Variants of an antibody Fv against ribosomal protein bS20

The starting design was an antibody Fv modelled against small ribosomal subunit protein bS20 of Mesomycoplasma hyopneumoniae, where it sat across a lysine-rich helix, the following loop and the C-terminal tail. The structures and binding effects described here may be plausible, but all were computed and none measured.

Target sequence: MANIKSKIKSITKMQKARARNNAIKSRVKTAIKKAKIAISTDASNKSDLIAKAHSEISKAKSKGVFHKNKANRKISRLNLFANTYTTPAQ

Starting design: VH: QVQLVQSGAEVKKPGASVKVSCKASGYTFTDYEINWVRQATGQGLEWMGWINTDNGRTGYAQKFQGRVTMTRNTSISTAYMELSSLRSEDTAVYYCARPLTLDGSMNLGYWGQGTTVTVSS VL: QSVLTQPPSVSAAPGQKVTISCSGSSSNIGDWAVSWYQQLPGTAPKLLIYDDNKRPSGIPDRFSGSKSGTSATLGITGLQTGDEADYYCGTVDMSVRLSVVFGGGTKLTVL

Predicted complex (target, then binder):
């Protein structure tokens, strides 16, 4: 009886944590995507969108969703994309 | 109210060029890129490219690279698409379109009324 | 041949529900936000759904969008005769450089 109730609570806690972590990961993915499009079009607000993506990655790190190495890698990869992507001039 | 108003219908011969205009109103023109999309009669939508209205940079679909030129005049809030070396398969309705939001998306929320270009000999 | 695959047509009676599928790849639907457009006869396309599942202001909640893997789905409930139109999915493709790609379109008939 007590062992079964304890297992049910543990499963529910893991399910809630997984759902929260997935929502945080989803916000990070969305911010990175939007930054990449803005970089690709050389949009006037691209710096704001890059900063937003950095902020979402840092929040995910501080909440323990990403280890610092993964967060640093995501920031570095976005910055590399911004520095190396070339829009054809015409 | 955001509005994109395009120039009128054009009839062209093969080998000629056409330049379609798209005049924007109801928003700050230089805040949003303009995309050009065409649609042949009874066919689907075909993306042609975008222009950054602030700095004039462009990105063209590979199919049109070398034949399309997109420009803008910021003083009159107008974008232009010029297609050269026209063929009969270029007969289509040409649309300009603008993203819905400034948040780095290619969700085309506002469309011009379309410009019919007919290429016939 | 369109980059994104849609059924050429679907039909249902007034009041019913339909879904329209859109199949792509990891370089487009898999990684990038999906939009849906309605084109009534003789008119320009109109944005129905953006960011996979969001509605612009003025679009009723009987229109819905979802995405799973490299496929997206438009759902329309409470069908009305005014919903007869062509429907297109669209997204970014970044396999080479930024481009916008569309499905071939789906003609909805309300019978």
């Amino acid at each position: 009886m007590a062992n079964i109730k304890s297992k049910i609570k543990s499963i529910t806690k893991m399910q809630k944590a997984r759902a929260r972590n997935n929502a945080i990961k989803s916000r990070v993915k969305t911010a990175i995507k939007k930054a990449k499009i803005a970089i690709s079009t050389d949009a006037s607000n691209k710096s704001d969108l890059i900063a937003k993506a950095h902020s979402e990655i840092s929040k995910a790190k501080s909440k323990g969703v990403f280890h610092k190495n993964k967060a640093n890698r995501k920031i570095s990869r976005l910055n590399l994309f911004a520095n190396t992507y070339t829009t054809p001039a015409q | 109210q955001v509005q994109l108003v395009q120039s009128g219908a054009e009839v062209k011969k093969p080998g000629a060029s056409v330049k379609v205009s798209c005049k924007a109103s109801g928003y700050t023109f230089t805040d949003y890129e303009i995309n050009w999309v065409r649609q042949a009669t009874g066919q689907g939508l075909e993306w042609m490219g975008w222009i950054n209205t602030d700095n004039g940079r462009t990105g063209y679909a590979q199919k049109f690279q070398g034949r399309v030129t997109m420009t803008r005049n910021t003083s009159i809030s107008t974008a232009y698409m010029e297609l050269s070396s026209l063929r009969s398969e270029d007969t289509a309705v040409y649309y300009c379109a603008r993203p819905l939001t400034l948040d780095g998306s290619m969700n085309l929320g506002y469309w011009g009324q379309g410009t019919t270009v007919t290429v016939s000999s | 041949q369109s980059v994104l695959t849609q059924p050429p047509s679907v039909s249902a009676a007034p009041g019913q529900k339909v879904t329209i599928s859109c199949s792509g790849s990891s370089s487009n639907i898999g990684d990038w936000a999906v939009s849906w457009y309605q084109q009534l006869p003789g008119t320009a396309p109109k944005l129905l759904i953006y960011d996979d599942n969001k509605r612009p202001s003025g679009i009723p909640d009987r229109f819905s969008g979802s995405k799973s893997g490299t496929s997206a789905t438009l759902g329309i409930t409470g069908l009305q005769t005014g919903d007869e139109a062509d429907y297109y999915c669209g997204t970014v493709d970044m396999s080479v450089r930024l481009s916008v790609v569309f499905g071939g379109g789906t003609k909805l008939t309300v019978l």

Numbering is sequential along each chain, and binder residues are marked heavy or light. Heavy Trp50, Asn52, Asn55 and Arg57 gathered around target Thr41, Asp42 and Thr87. On the helix, heavy Asp103 and light Asp51 formed salt bridges with target Lys34, while light Trp32 lay against target Lys33, Lys36 and Ile37. Light CDR3 reached the tail.

The first variant, with leucine in place of heavy Arg57 and glutamine in place of heavy Ser105, was predicted to diminish binding greatly. The arginine, in CDR2, had rested against target Asp42 and Thr87 and hydrogen-bonded to the latter's backbone, while the CDR3 serine had grazed target Lys34 and Ile37. No reliable pose emerged, and neither swap could be singled out. The starting design remained the running best.

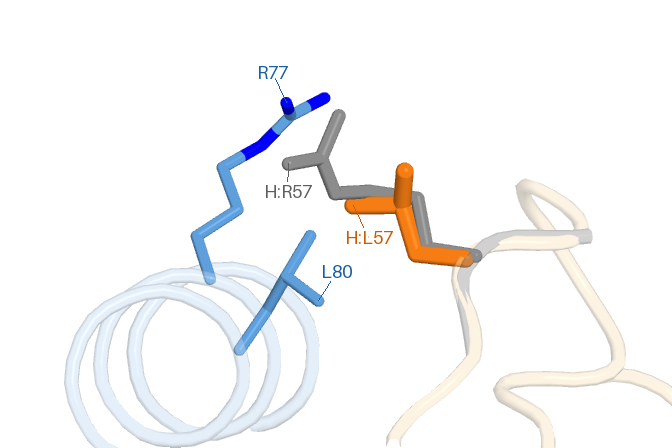
Leucine (orange) in place of heavy Arg57 (gray), with the old binder laid onto the new pose and target Arg77 and Leu80 in blue. Dashes in these pictures mark polar contacts in a single prediction; some don't hold up in repeat predictions, and the text doesn't count them.

With lysine in place of heavy Arg57 and glutamate in place of light Asp31, predicted binding was slightly improved. The lysine gave up the contacts with target Thr87 but formed a salt bridge with target Asp42. In light CDR1, the glutamate kept the backbone hydrogen bond to target Lys33. The new charge pair may have helped, although the swaps were not separated. Both entered the running best.

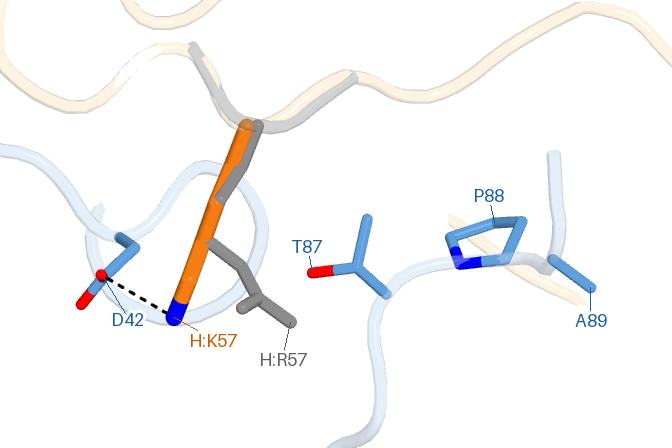
Lysine in place of heavy Arg57, with target Asp42, Thr87, Pro88 and Ala89.

Tyrosine in place of heavy Asn52 sharply reduced predicted binding. This CDR2 asparagine had hydrogen-bonded to the backbone of target Thr41 and Asp42, and the variant could not be placed with confidence. A bulky ring probably could not stand in for a small amide so near the target's main chain.

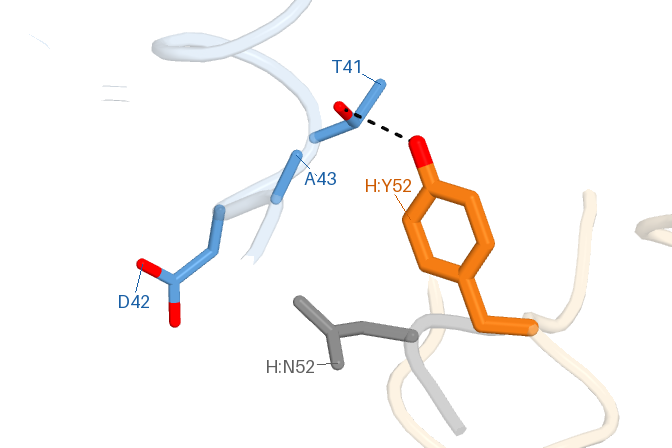
Tyrosine in place of heavy Asn52, with target Thr41, Asp42 and Ala43.

Methionine in place of heavy Asp103, together with isoleucine in place of heavy Gly104, was predicted to diminish binding severely. In CDR3, the aspartate had paired with target Lys34, and the glycine had lightly touched target Lys34, Ile37 and Leu49. The variant had no dependable pose. Loss of the charge, crowding at the glycine's position, or both could have been responsible.

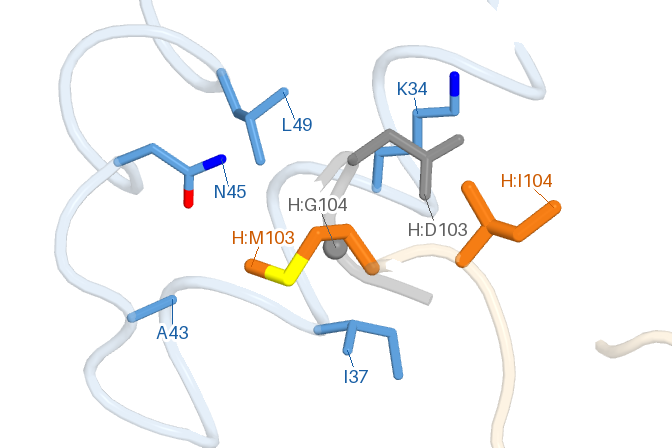
Methionine and isoleucine in place of heavy Asp103 and Gly104, with target Lys34, Ile37, Ala43, Asn45 and Leu49.

Leucine in place of heavy Glu33 left predicted binding essentially unchanged. The leucine, in CDR1, settled against target Thr41, which the glutamate had only brushed. Elsewhere, gains such as a salt bridge from light Glu31 to target Lys36 came with losses such as heavy Trp50's contact with target Thr87. The swap was not kept.

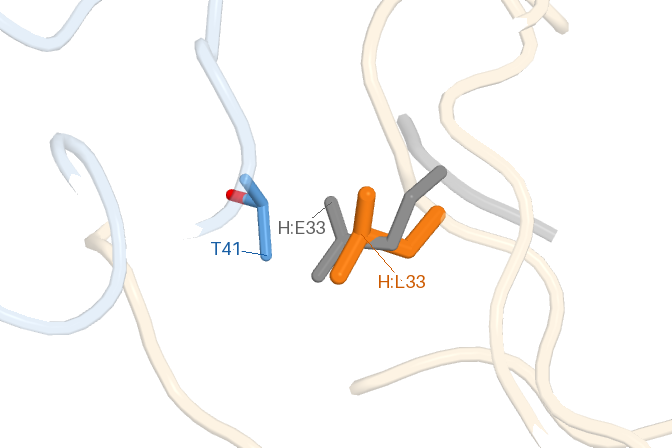
Leucine in place of heavy Glu33, with target Thr41.

With histidine in place of heavy Gly109, predicted binding was reduced. Neither residue made steady contact with the target from this CDR3 position, and new contacts from heavy Gly56 and Lys57 to target Gln90 did not explain the decline. An effect on the loop's shape was one possibility.

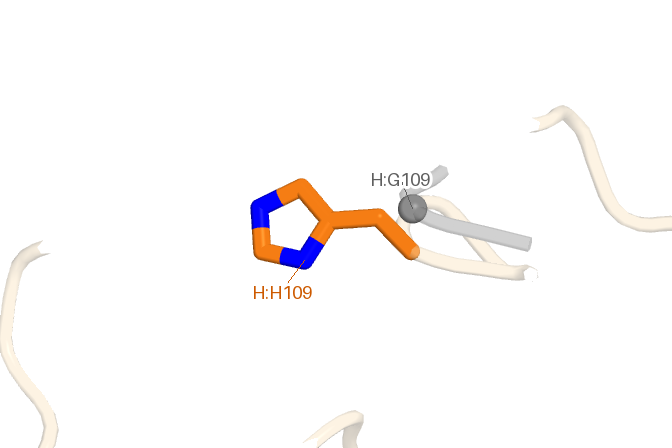
Histidine in place of heavy Gly109, with no target residue near enough to draw.

Asparagine in place of heavy Leu102 was predicted to boost binding. Both residues hydrogen-bonded to target Asn45 through their backbone, so the direct contact at this CDR3 position left the gain unexplained. Heavy Asn55 added a hydrogen bond to the backbone of target Asp42, suggesting that the Fv sat a little better against that loop. The asparagine was carried forward.

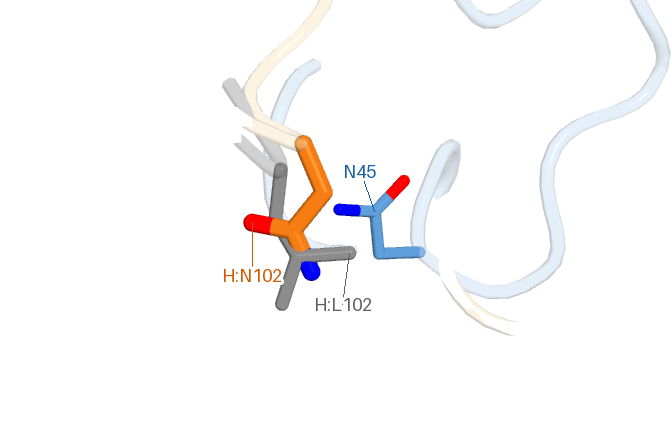
Asparagine in place of heavy Leu102, with target Asn45.

For aspartate in place of heavy Gly104, predicted binding was greatly reduced. The glycine had skimmed target Lys34, Ile37, Ala38 and Leu49, whereas the aspartate grazed only the first two. Heavy Asn55 lost its bond to the backbone of target Asp42, though heavy Asp103 and Met106 gained packing against target Leu49 and Ile37, respectively. A carboxylate was probably a poor fit for this close, largely nonpolar patch.

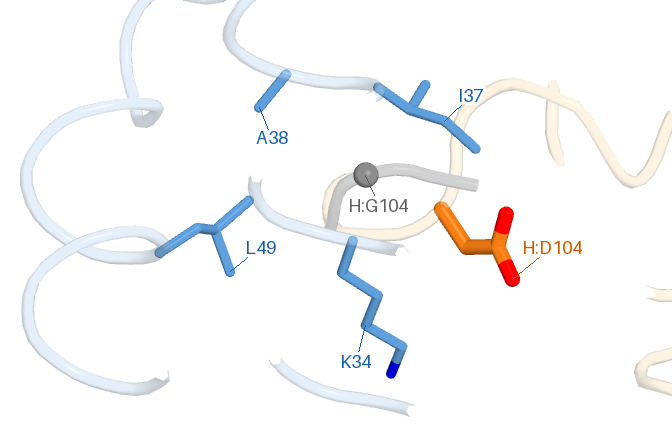
Aspartate in place of heavy Gly104, with target Lys34, Ile37, Ala38 and Leu49.

A variant combining leucine in place of heavy Glu33 with aspartate in place of light Ala33 was predicted to boost binding slightly. The leucine retained packing against target Thr41 but lost the hydrogen bond that the glutamate made there in the running best. In light CDR1, the aspartate turned a faint contact with target Lys33 into a salt bridge, and light Met94 gained contact with target Lys36. Since the leucine alone had been neutral in an earlier background, the salt bridge seemed the likelier contributor. Both swaps were kept.

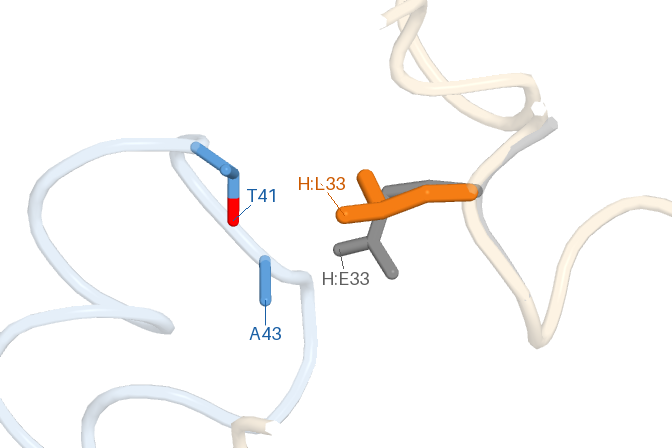
Leucine in place of heavy Glu33, with target Thr41 and Ala43.

Threonine in place of heavy Leu33 and aspartate in place of light Glu31 made little difference to predicted binding. Threonine lay against target Thr41 as leucine had, and the shorter acid still brushed target Lys33 but no longer Lys36. Light Met94 lost its packing while light Arg97 and Leu98 engaged target Tyr85, perhaps an even exchange. The running best stood.

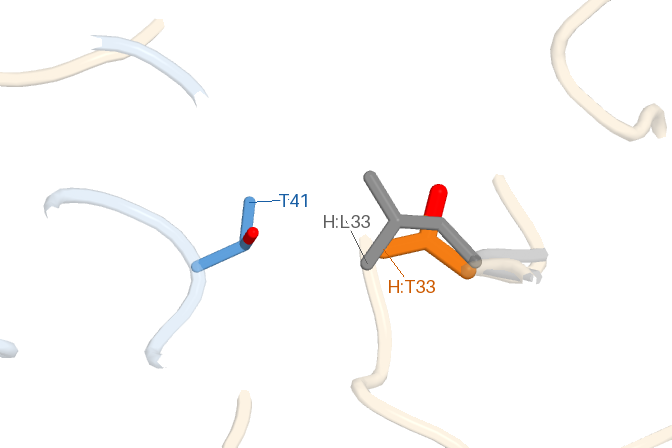
Threonine in place of heavy Leu33, with target Thr41.

With valine in place of heavy Lys57 and lysine in place of light Arg97, predicted binding was about the same. The valine rested on target Thr87 and the salt bridge to target Asp42 disappeared, suggesting that this pair was dispensable here. The lysine in light CDR3, like the arginine, made only glancing contact with the tail. Neither swap was retained.

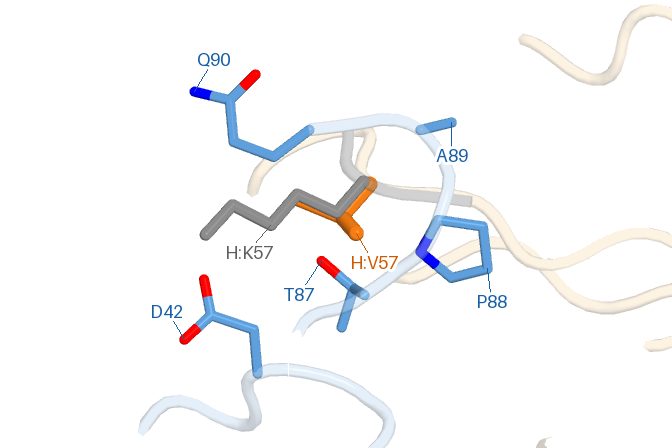
Valine in place of heavy Lys57, with target Asp42 and Thr87 through Gln90.

Serine in place of heavy Gly56, paired with threonine in place of light Trp32, left predicted binding roughly level. The serine lost the glycine's faint contact with target Gln90. The threonine still met target Lys33 but not Ile37, which light Val92 now contacted, possibly compensating for the missing ring. The running best was unaltered.

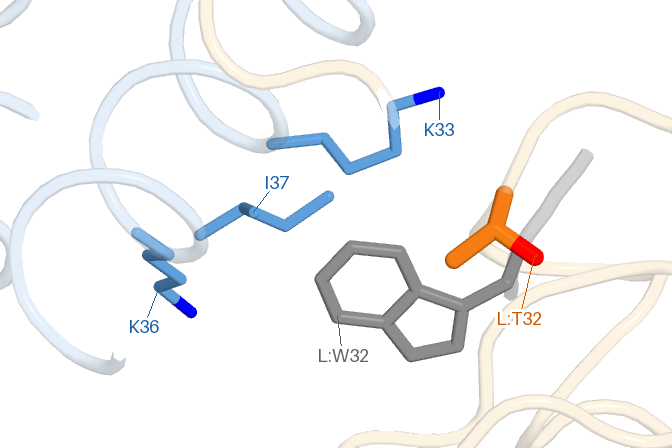
Threonine in place of light Trp32, with target Lys33, Lys36 and Ile37.

Aspartate in place of heavy Thr58 and glutamate in place of heavy Ser105 had no clear effect on predicted binding. The threonine's marginal contacts with target Pro88 and Gln90 were lost, and the glutamate grazed target Ile37 as the serine had. Neither acid found a charged partner on the target, and neither was kept.

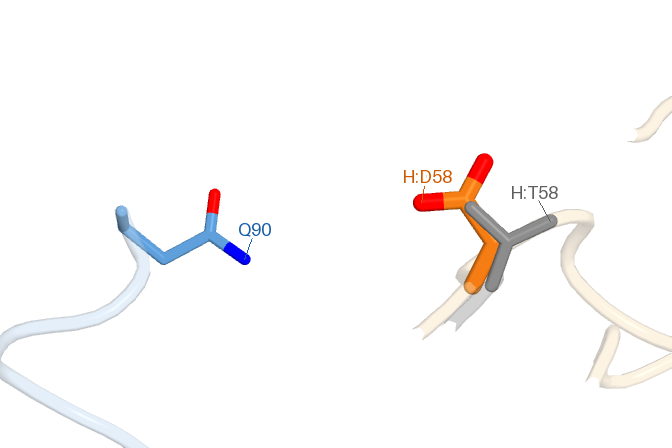
Aspartate in place of heavy Thr58, with target Gln90.

Lysine in place of heavy Asn102, with isoleucine in place of light Met94, was predicted to diminish binding. The lysine preserved the backbone bond to target Asn45. In light CDR3, the methionine had nestled against target Lys36, Ile37 and Phe81, whereas the isoleucine only skirted target Lys36, Ser40 and Phe81. The branched side chain may have lacked reach, or the added positive charge may have suited this basic target poorly.

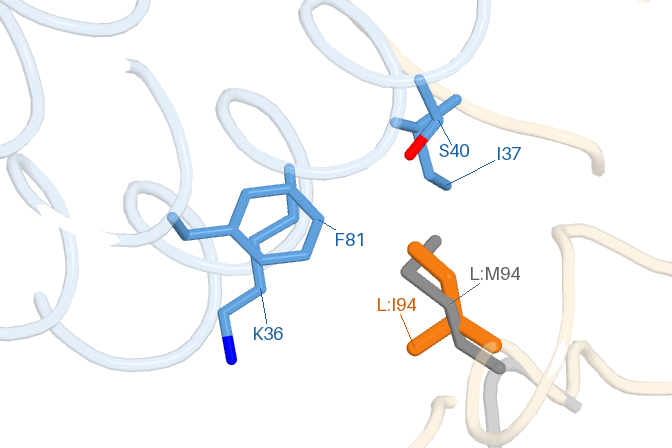
Isoleucine in place of light Met94, with target Lys36, Ile37, Ser40 and Phe81.

The best design overall carried heavy Leu33, Lys57 and Asn102 with light Glu31 and Asp33. Its modelled interface was confident, and its predicted binding was greatly improved over the start.

Final design: VH: QVQLVQSGAEVKKPGASVKVSCKASGYTFTDYLINWVRQATGQGLEWMGWINTDNGKTGYAQKFQGRVTMTRNTSISTAYMELSSLRSEDTAVYYCARPLTNDGSMNLGYWGQGTTVTVSS VL: QSVLTQPPSVSAAPGQKVTISCSGSSSNIGEWDVSWYQQLPGTAPKLLIYDDNKRPSGIPDRFSGSKSGTSATLGITGLQTGDEADYYCGTVDMSVRLSVVFGGGTKLTVL

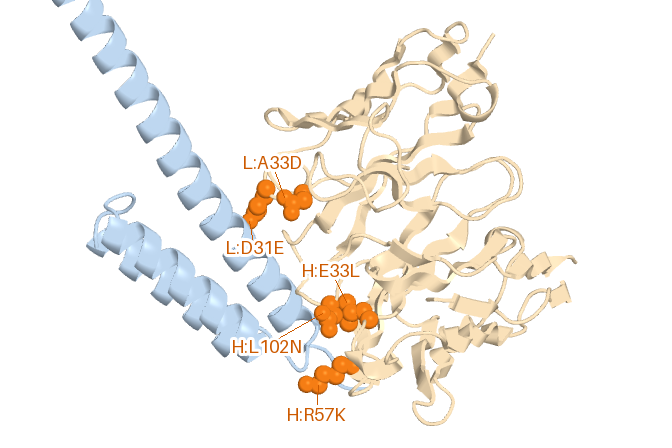
The whole final complex, with the target pale blue, the binder pale orange and side chains that differ from the start as orange spheres.

At the target's Thr41 and Asp42, the predictions favored small amides at heavy 52 and 55 for hydrogen bonding, supported by packing from heavy Trp50. Asparagine was preferred to leucine at heavy 102, beside target Asn45. Along the helix, the favored design set acids at heavy 103 and light 33 against target Lys34 and Lys33, and covered target Ile37 with heavy Met106, light Met94 and light Trp32, though the tryptophan appeared replaceable. Heavy 33 accepted glutamate, leucine or threonine, and heavy 57 accepted lysine or valine, while contacts with the tail shifted without a consistent effect. The predictions argued against a bulky ring at heavy 52 and against replacing the glycines at heavy 104 and 109. They also disfavored three pairs whose members were not fully separated: heavy Leu57 with Gln105, heavy Met103 with Ile104, and heavy Lys102 with light Ile94.